Student: The target is a bacterial very short patch repair endonuclease: MERQRRKDTAPEVAVRRVLRTLGRRYRLNPPDLPGSPDVANKGERWAVFVHGCYWHQHPGCRRATVPANNRAWWIAKFEKNRERDARKVADLEALGFEVAVVWECETRSEDLLRERLERWLSSAAPAHAQSSGPRNT

The starting binder is a nanobody, numbered sequentially along its chain: QVQLQESGGGLVQAGGSLRLSCAASGSSFSINDAGWYRQAPGKLRELVAAINIDGNINYADSVKGRFTISRDNAKNTVYLQMNSLKAEDTAVYYCNAIRGMGRNAGDYWGQGTQVTVSS

Folding the sequences together gives this model.
């Protein structure tokens, strides 16, 4: 039986690198948040999920294939995965978090990823970007 | 709070065309990824066409060359142009939209619009 993988995948590493470049602090896999986001900041109330495009079935992505063998079972499995993913996001939003889902294929250009995460994080804070100094939480 | 509204379905003769639209409403909502799925009675819901934030597009093999997905980001609207319709295309068509970042991130579905292709 293969161990469940807890290794830092390339997409997860890219997201963390971008967050560090943006000067944002975070904790990895905080165990006390619903849905087990890959990174989060509880003080600033944001969380990020990094999704593999195959397992989470990213629409429009060439990696989101469905195996031909036992196809109906896989379609049902992937639908359950998407329902669970949506519930994880909803649970965090109910706690007042802003949530981002970053797809594996969206991490290939770190410049684009940085621009998207920067824009998102600028809009996530209720007290938002009028502060000119570092934010302490 | 995000709502998806499909329009453009209806009854059409085989060989005809329809254009489906899916408009997203809600404050500050922008679509990252979008798609059209369909479900005929007694069958699984299947992907018809999807487009991601980078503009990459997937089509089901059964619709390639006949259907075209497109999007208008300024209007938060996704379209499905359906040409050369066949009886086998009869189904309820569902819009799907994903907001990956921002308030109300999530995976949203419309209520569906019926497309019926008669011979």
């Amino acid at each position: 039986m293969e161990r469940q993988r807890r290794k830092d995948t390339a997409p997860e590493v890219a997201v963390r690198r971008v967050l560090r470049t943006l000067g944002r602090r975070y904790r990895l896999n905080p165990p006390d948040l619903p849905g087990s986001p890959d990174v989060a900041n509880k003080g600033e109330r944001w969380a990020v999920f990094v999704h593999g495009c195959y397992w989470h079935q990213h629409p429009g992505c060439r990696r989101a294939t469905v195996p031909a063998n036992n196809r109906a079972w896989w379609i049902a499995k992937f639908e359950k995965n998407r329902e669970r993913d949506a519930r994880k996001v909803a649970d965090l939003e109910a706690l007042g978090f802003e949530v981002a889902v970053v797809w594996e294929c969206e991490t290939r250009s770190e410049d684009l990823l940085r621009e998207r995460l920067e824009r998102w994080l600028s809009s996530a804070a209720p007290a938002h970007a009028q502060s000119s100094g570092p934010r302490n939480t | 709070q995000v709502q998806l509204q499909e329009s453009g379905g209806g009854l059409v003769q085989a060989g005809g065309s329809l254009r489906l639209s899916c408009a997203a409403s809600g404050s500050s909502f922008s679509i990252n990824d979008a798609g059209w799925y369909r479900q005929a009675p007694g069958k699984l819901r299947e992907l018809v066409a999807a487009i991601n934030i980078d503009g990459n597009i997937n089509y089901a093999d059964s619709v390639k060359g006949r259907f075209t997905i497109s999007r208008d980001n300024a209007k938060n609207t996704v379209y499905l142009q359906m040409n050369s319709l066949k009886a086998e295309d009869t189904a309820v068509y569902y819009c799907n939209a994903i907001r990956g970042m921002g308030r109300n991130a999530g995976d949203y579905w419309g209520q569906g619009t019926q497309v019926t292709v008669s011979s």

Where do they meet?

Tutor: The target offers a loop around Pro59, a strand from Glu98 to Trp103, and helices bearing Arg82, Glu93, Arg116 and Trp120. All structures and binding effects here are computed rather than measured.

Student: Take histidine in place of the binder's Asn52 (CDR2), threonine in place of Asn96 and glycine in place of Ala105 (both CDR3). The originals touch target Gly60, Arg82 and Glu93, respectively. Would this strengthen the grip?

Tutor: No, the predicted grip is far weaker. No reliable pose emerges, so the cause is unclear.

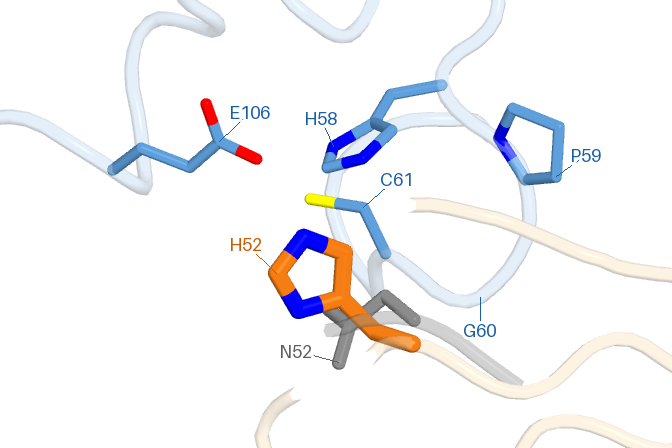
Histidine 52 is overlaid near target Pro59 and Gly60, with old side chains gray, new ones orange and target residues blue. These views use one predicted model apiece and draw its polar contacts as dashes; a bond that most other predictions lack is treated as absent in the text.

Student: Where do histidine in place of Asn58, valine in place of Ile98 and histidine in place of Ala105 land? Asn58 meets target Gly60 and Cys61, Ile98 meets Pro59, and Ala105's backbone bonds to Glu93.

Tutor: Far below the running best, still the starting design. The predicted placement is too uncertain to blame one mutation.

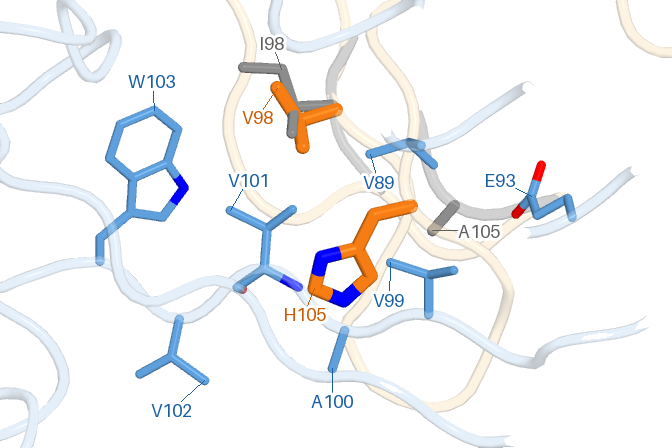
Histidine 105 and valine 98 are overlaid near target Val89, Glu93 and Trp103.

Student: Rate tyrosine in place of Gly100, serine in place of Asn104 and lysine in place of Ala105. Gly100 pairs backbones with target Val101, Asn104 grazes Glu93, and Ala105 hydrogen-bonds to it.

Tutor: Very harmful, the prediction suggests, with no dependable pose. Bulky side chains may crowd the target strand.

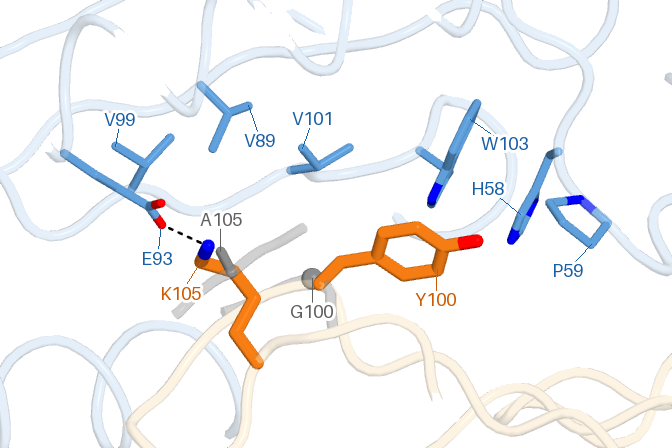
Tyrosine 100 and lysine 105 appear with target Val89, Glu93 and Val101.

Student: Ile53 rests on target Arg116, while Arg103 and Asp107 form salt bridges with target Glu98 and Arg82. With proline in place of Ile53, glycine in place of Arg103 and asparagine in place of Asp107, is binding more or less avid?

Tutor: Much less avid in the model, which finds no convincing pose. Removing two charge pairs could contribute.

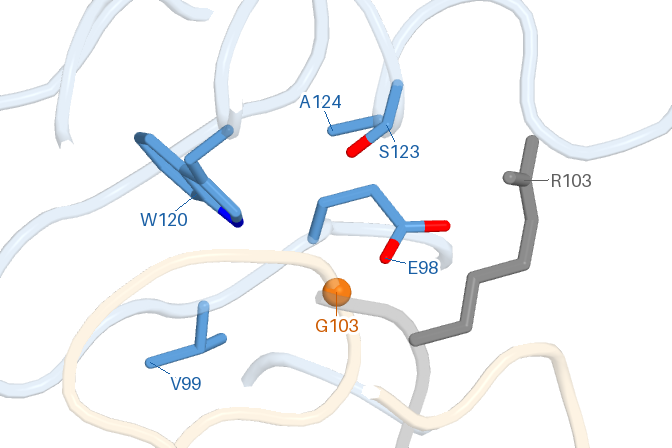
Glycine 103 appears with target Glu98 and Trp120.

Student: Do methionine in place of Ala34, threonine in place of Ile57 and histidine in place of Asn104 impair binding? Ala34 has no stable contact; the others brush target Gly60 and Glu93.

Tutor: Yes, predicted binding is badly impaired. The new residues hardly engage, while binder Asp33 loses its bond to target Trp103 and binder Arg45 its salt bridge to Glu79. The effect may be indirect.

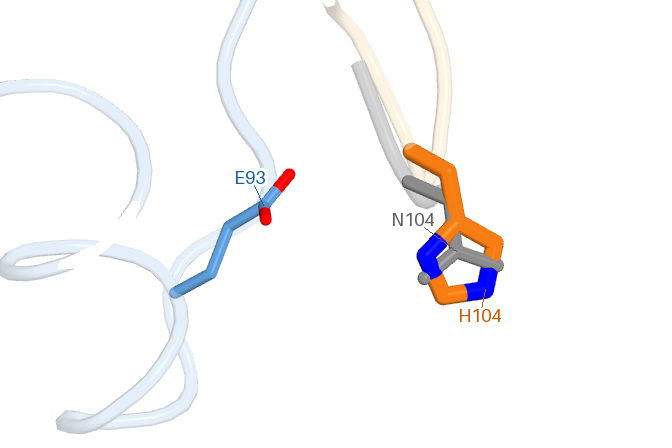
Histidine 104 appears with target Glu93.

Student: Do aspartate in place of Ile51, leucine in place of Gly100 and tyrosine in place of Ala105 weaken binding? Ile51 skims target Gly60; the others make those backbone bonds to Val101 and Glu93.

Tutor: Yes, predicted binding drops sharply, without a trustworthy pose. Position 51 usually faces a nanobody's core, where a charge could be disruptive.

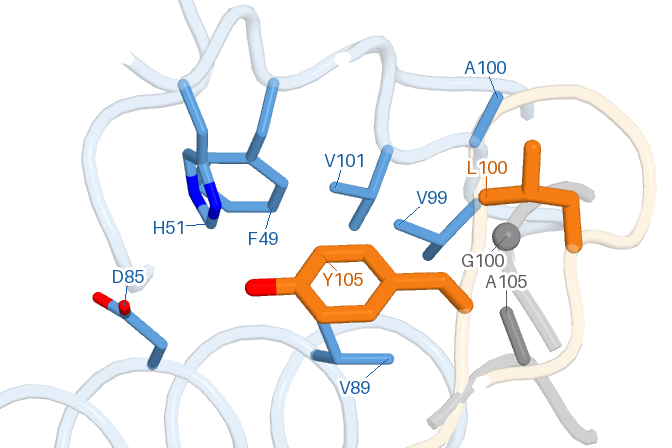
Tyrosine 105 and leucine 100 are overlaid near target Val89 and Val101.

Student: Would threonine in place of Gly100 alone, at that backbone pairing with target Val101, strengthen the grip?

Tutor: Yes, it strengthens predicted binding and becomes the running best. Threonine keeps the pairing and adds side-chain packing against Val101, although binder Asn52 and Ile53 lose contacts. Its small, branched side chain favors strand geometry, which probably helps.

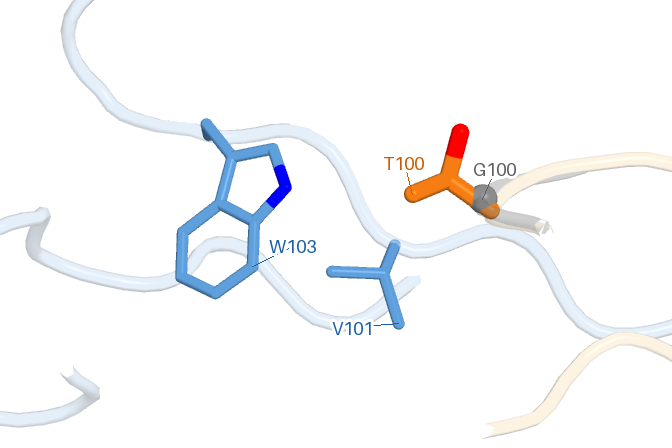
Threonine 100 appears with target Val101 and Trp103.

Student: Where do leucine in place of Asp54, glutamine in place of Ile98 and valine in place of Ala105 land? The originals make a salt bridge to target Arg116, packing with Pro59 and a backbone bond to Glu93.

Tutor: Above the running best in the prediction, so all three carry forward. Leu54 meets target Leu112, Gln98 keeps Pro59 and hydrogen-bonds to Trp103, and Val105 keeps its bond while nestling against Val89 and Val99. Added hydrophobic contact plausibly helps, but credit cannot be divided. The pose also shifts, bringing binder Tyr37, Leu47 and Ala50 onto target Gly60.

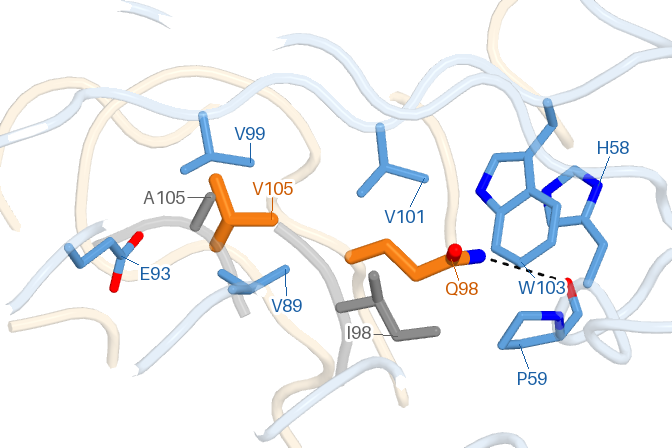
Valine 105 and glutamine 98 appear with target Pro59, Val89, Val99 and Trp103.

Student: Rate asparagine in place of Gly102, histidine in place of Arg103 and leucine in place of Asn104. Gly102 pairs backbones with target Val99; Arg103 touches Glu93, Phe97 and Glu98; Asn104's backbone bonds to Glu93.

Tutor: Very harmful, most likely; no firm pose is predicted. This stretch may need glycine's flexibility or arginine's reach.

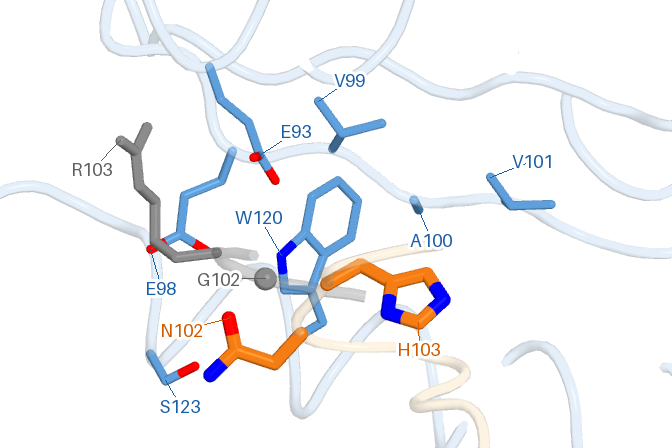
Histidine 103 and asparagine 102 are overlaid near target Glu98 and Val99.

Student: Consider tyrosine in place of Leu54, isoleucine in place of Thr100 and leucine in place of Arg103. Leu54 touches target Leu112, Thr100 bonds to Val101 and now Arg116, and Arg103 lies along Glu98. More or less avid?

Tutor: Far less avid, it seems, with no settled pose predicted. Losing threonine's hydroxyl and arginine's charge may remove useful polar interactions.

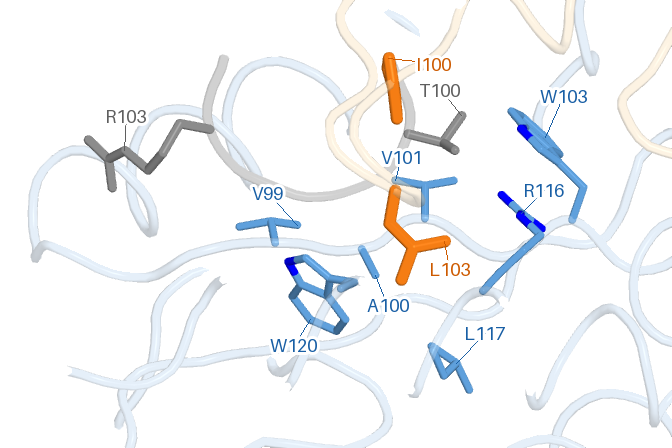
Leucine 103 and isoleucine 100 are overlaid near target Val101, Arg116 and Trp120.

Student: Met101 sits among target Ala100, Arg116, Leu117 and Trp120. Does tryptophan in place of Met101 impair binding?

Tutor: Yes, predicted binding is impaired. Tryptophan keeps those partners, reaches target Val102 and bonds to Val101's backbone. But binder Gln98 loses its bond to Trp103, and Thr100 loses its Val101 packing and Arg116 bond. The rigid ring probably displaces its neighbors, whereas flexible methionine fits.

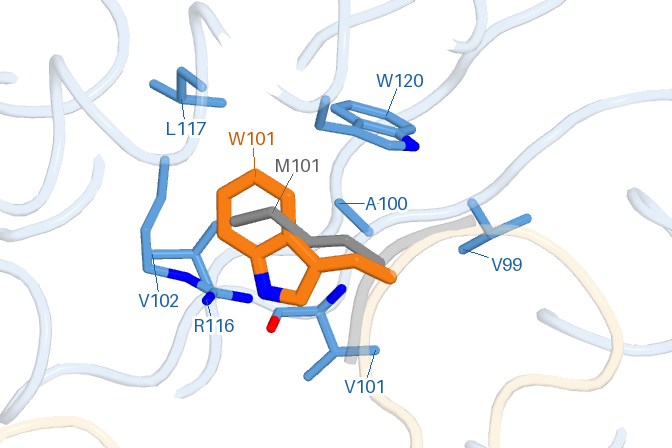
Tryptophan 101 appears with target Ala100, Arg116, Leu117 and Trp120.

Student: Do aspartate in place of Asn32, serine in place of Asn56 and glutamate in place of Asp107 weaken binding? Neither asparagine has a lasting contact, and Asp107 now just grazes target Pro59.

Tutor: No, they strengthen predicted binding, giving a new running best. Ser56 hydrogen-bonds to target Arg108, and Glu107 lies against Pro59 and forms a salt bridge with Arg82, perhaps through its longer reach. Asp32 stays unengaged. These gains apparently outweigh losses elsewhere, including binder Gln98's bond to Trp103.

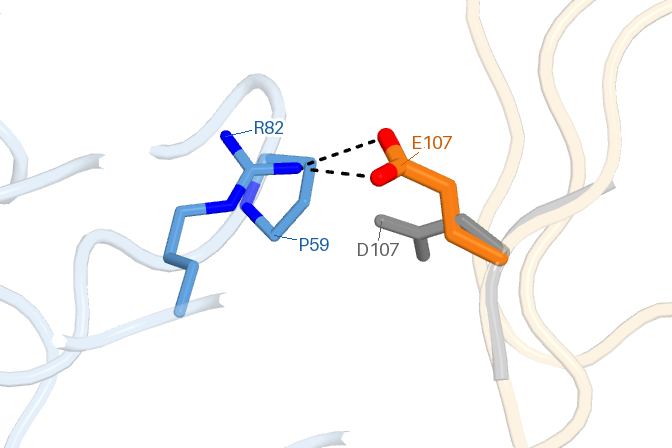
Glutamate 107 appears with target Pro59 and Arg82.

Student: Would methionine in place of Gln98, which rests on target Pro59, strengthen the grip?

Tutor: No, predicted binding stays roughly where it was, so glutamine remains. Methionine touches both Pro59 and Trp103, but binder Ser56 loses its bond to Arg108, possibly offsetting the gain.

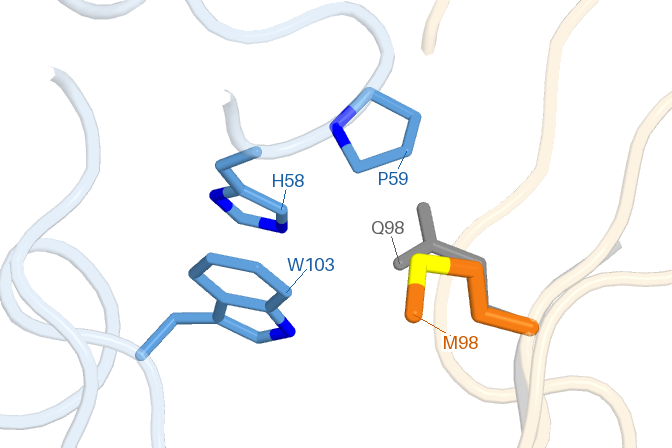
Methionine 98 appears with target His58, Pro59 and Trp103.

Student: Where does methionine in place of Gln98 land alongside aspartate in place of Met101 and valine in place of Gly102? The originals meet target Pro59, the Leu117 and Trp120 pocket, and Val99's backbone.

Tutor: Far below the running best, with no credible predicted pose. Since methionine alone is neutral, suspicion falls on charge in a largely hydrophobic pocket, bulk at position 102, or both.

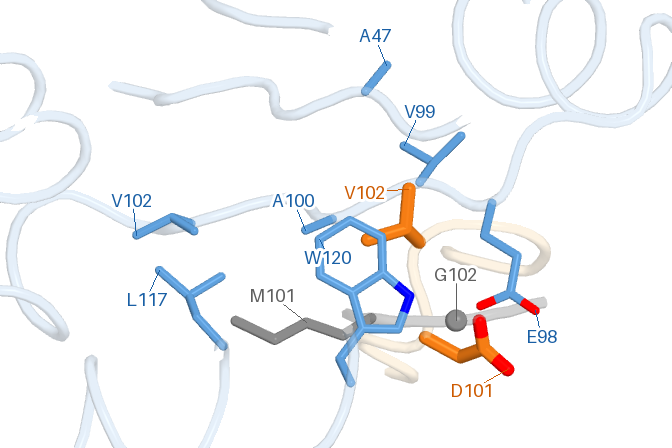
Aspartate 101 and valine 102 are overlaid near target Val99, Leu117 and Trp120.

Student: Rate tyrosine in place of Asp32, asparagine in place of Leu54 and aspartate in place of Asn58. Asp32 is unengaged, Leu54 touches target Glu106, Arg108 and Leu112, and Asn58 holds Gly60 and Arg62.

Tutor: Very harmful, by prediction. None of the replacements holds a contact, and binder Asp33, Ala50 and Ile53 lose contacts too. CDR2 seems to come loose.

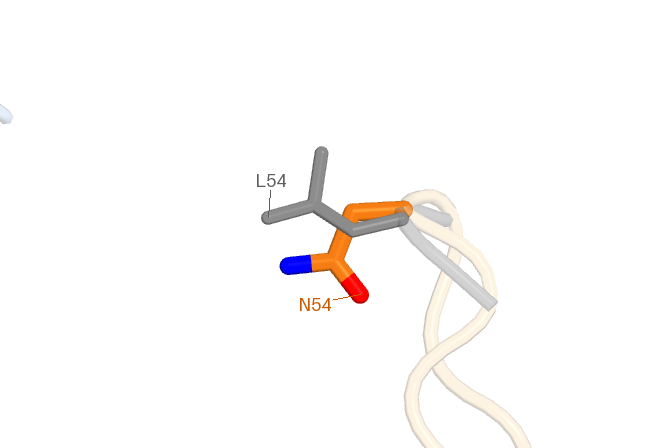
Asparagine 54 appears with the old binder overlaid on the new pose and no target residue close enough to draw.

Student: After tyrosine in place of Asn52, glutamate in place of Ile57 and serine in place of Gln98, is binding more or less avid? The originals touch target Glu106, Arg62 and Pro59.

Tutor: Apparently neither; predicted binding looks unchanged, and the running best stands. Tyr52 meets target His58 and bonds to the backbone from Pro59 to Cys61. However, Glu57 only brushes Arg62, Ser98 disengages, and other contacts lapse, so gains and losses probably cancel.

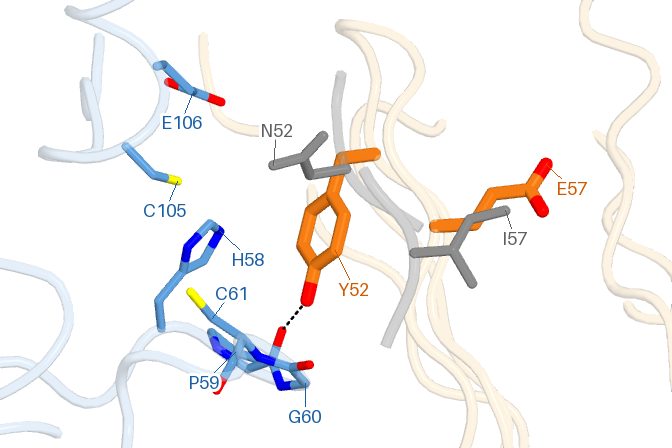
Tyrosine 52 and glutamate 57 appear with target His58, Pro59, Gly60 and Cys61.

Student: Which design is best overall?

Tutor: The one carrying Asp32, Leu54, Ser56, Gln98, Thr100, Val105 and Glu107, predicted to bind far better than the start: QVQLQESGGGLVQAGGSLRLSCAASGSSFSIDDAGWYRQAPGKLRELVAAINILGSINYADSVKGRFTISRDNAKNTVYLQMNSLKAEDTAVYYCNAQRTMGRNVGEYWGQGTQVTVSS

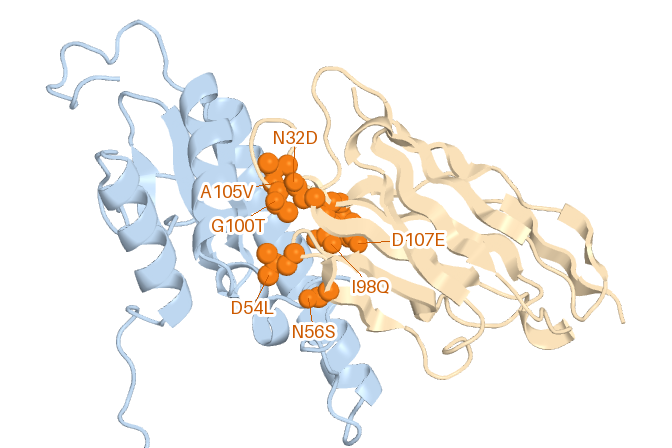
The final complex shows the target in pale blue, the binder in pale orange and mutated side chains as orange spheres.

Student: What does this target want from a binder?

Tutor: The predictions favor CDR3 pairing backbones with target Val99 and Val101, using compact threonine at 100, flexible methionine at 101 and glycine at 102. Small, hydrophobic Val105 suits target Val89 and Val99, while Arg103 and Glu107 complement target Glu98 and Arg82. In CDR2, they favor hydrophobic Leu54 against target Leu112, with polar Ser56 and Asn58 bonding to Arg108 and Gly60. Position 98 accepts glutamine or methionine.

They discourage tryptophan at 101 and, less certainly because those mutations come in groups, charge at 101, bulk at 100, 102 or 105, and removing Arg103. Extra contacts seem to help only when the surrounding interface can accommodate them.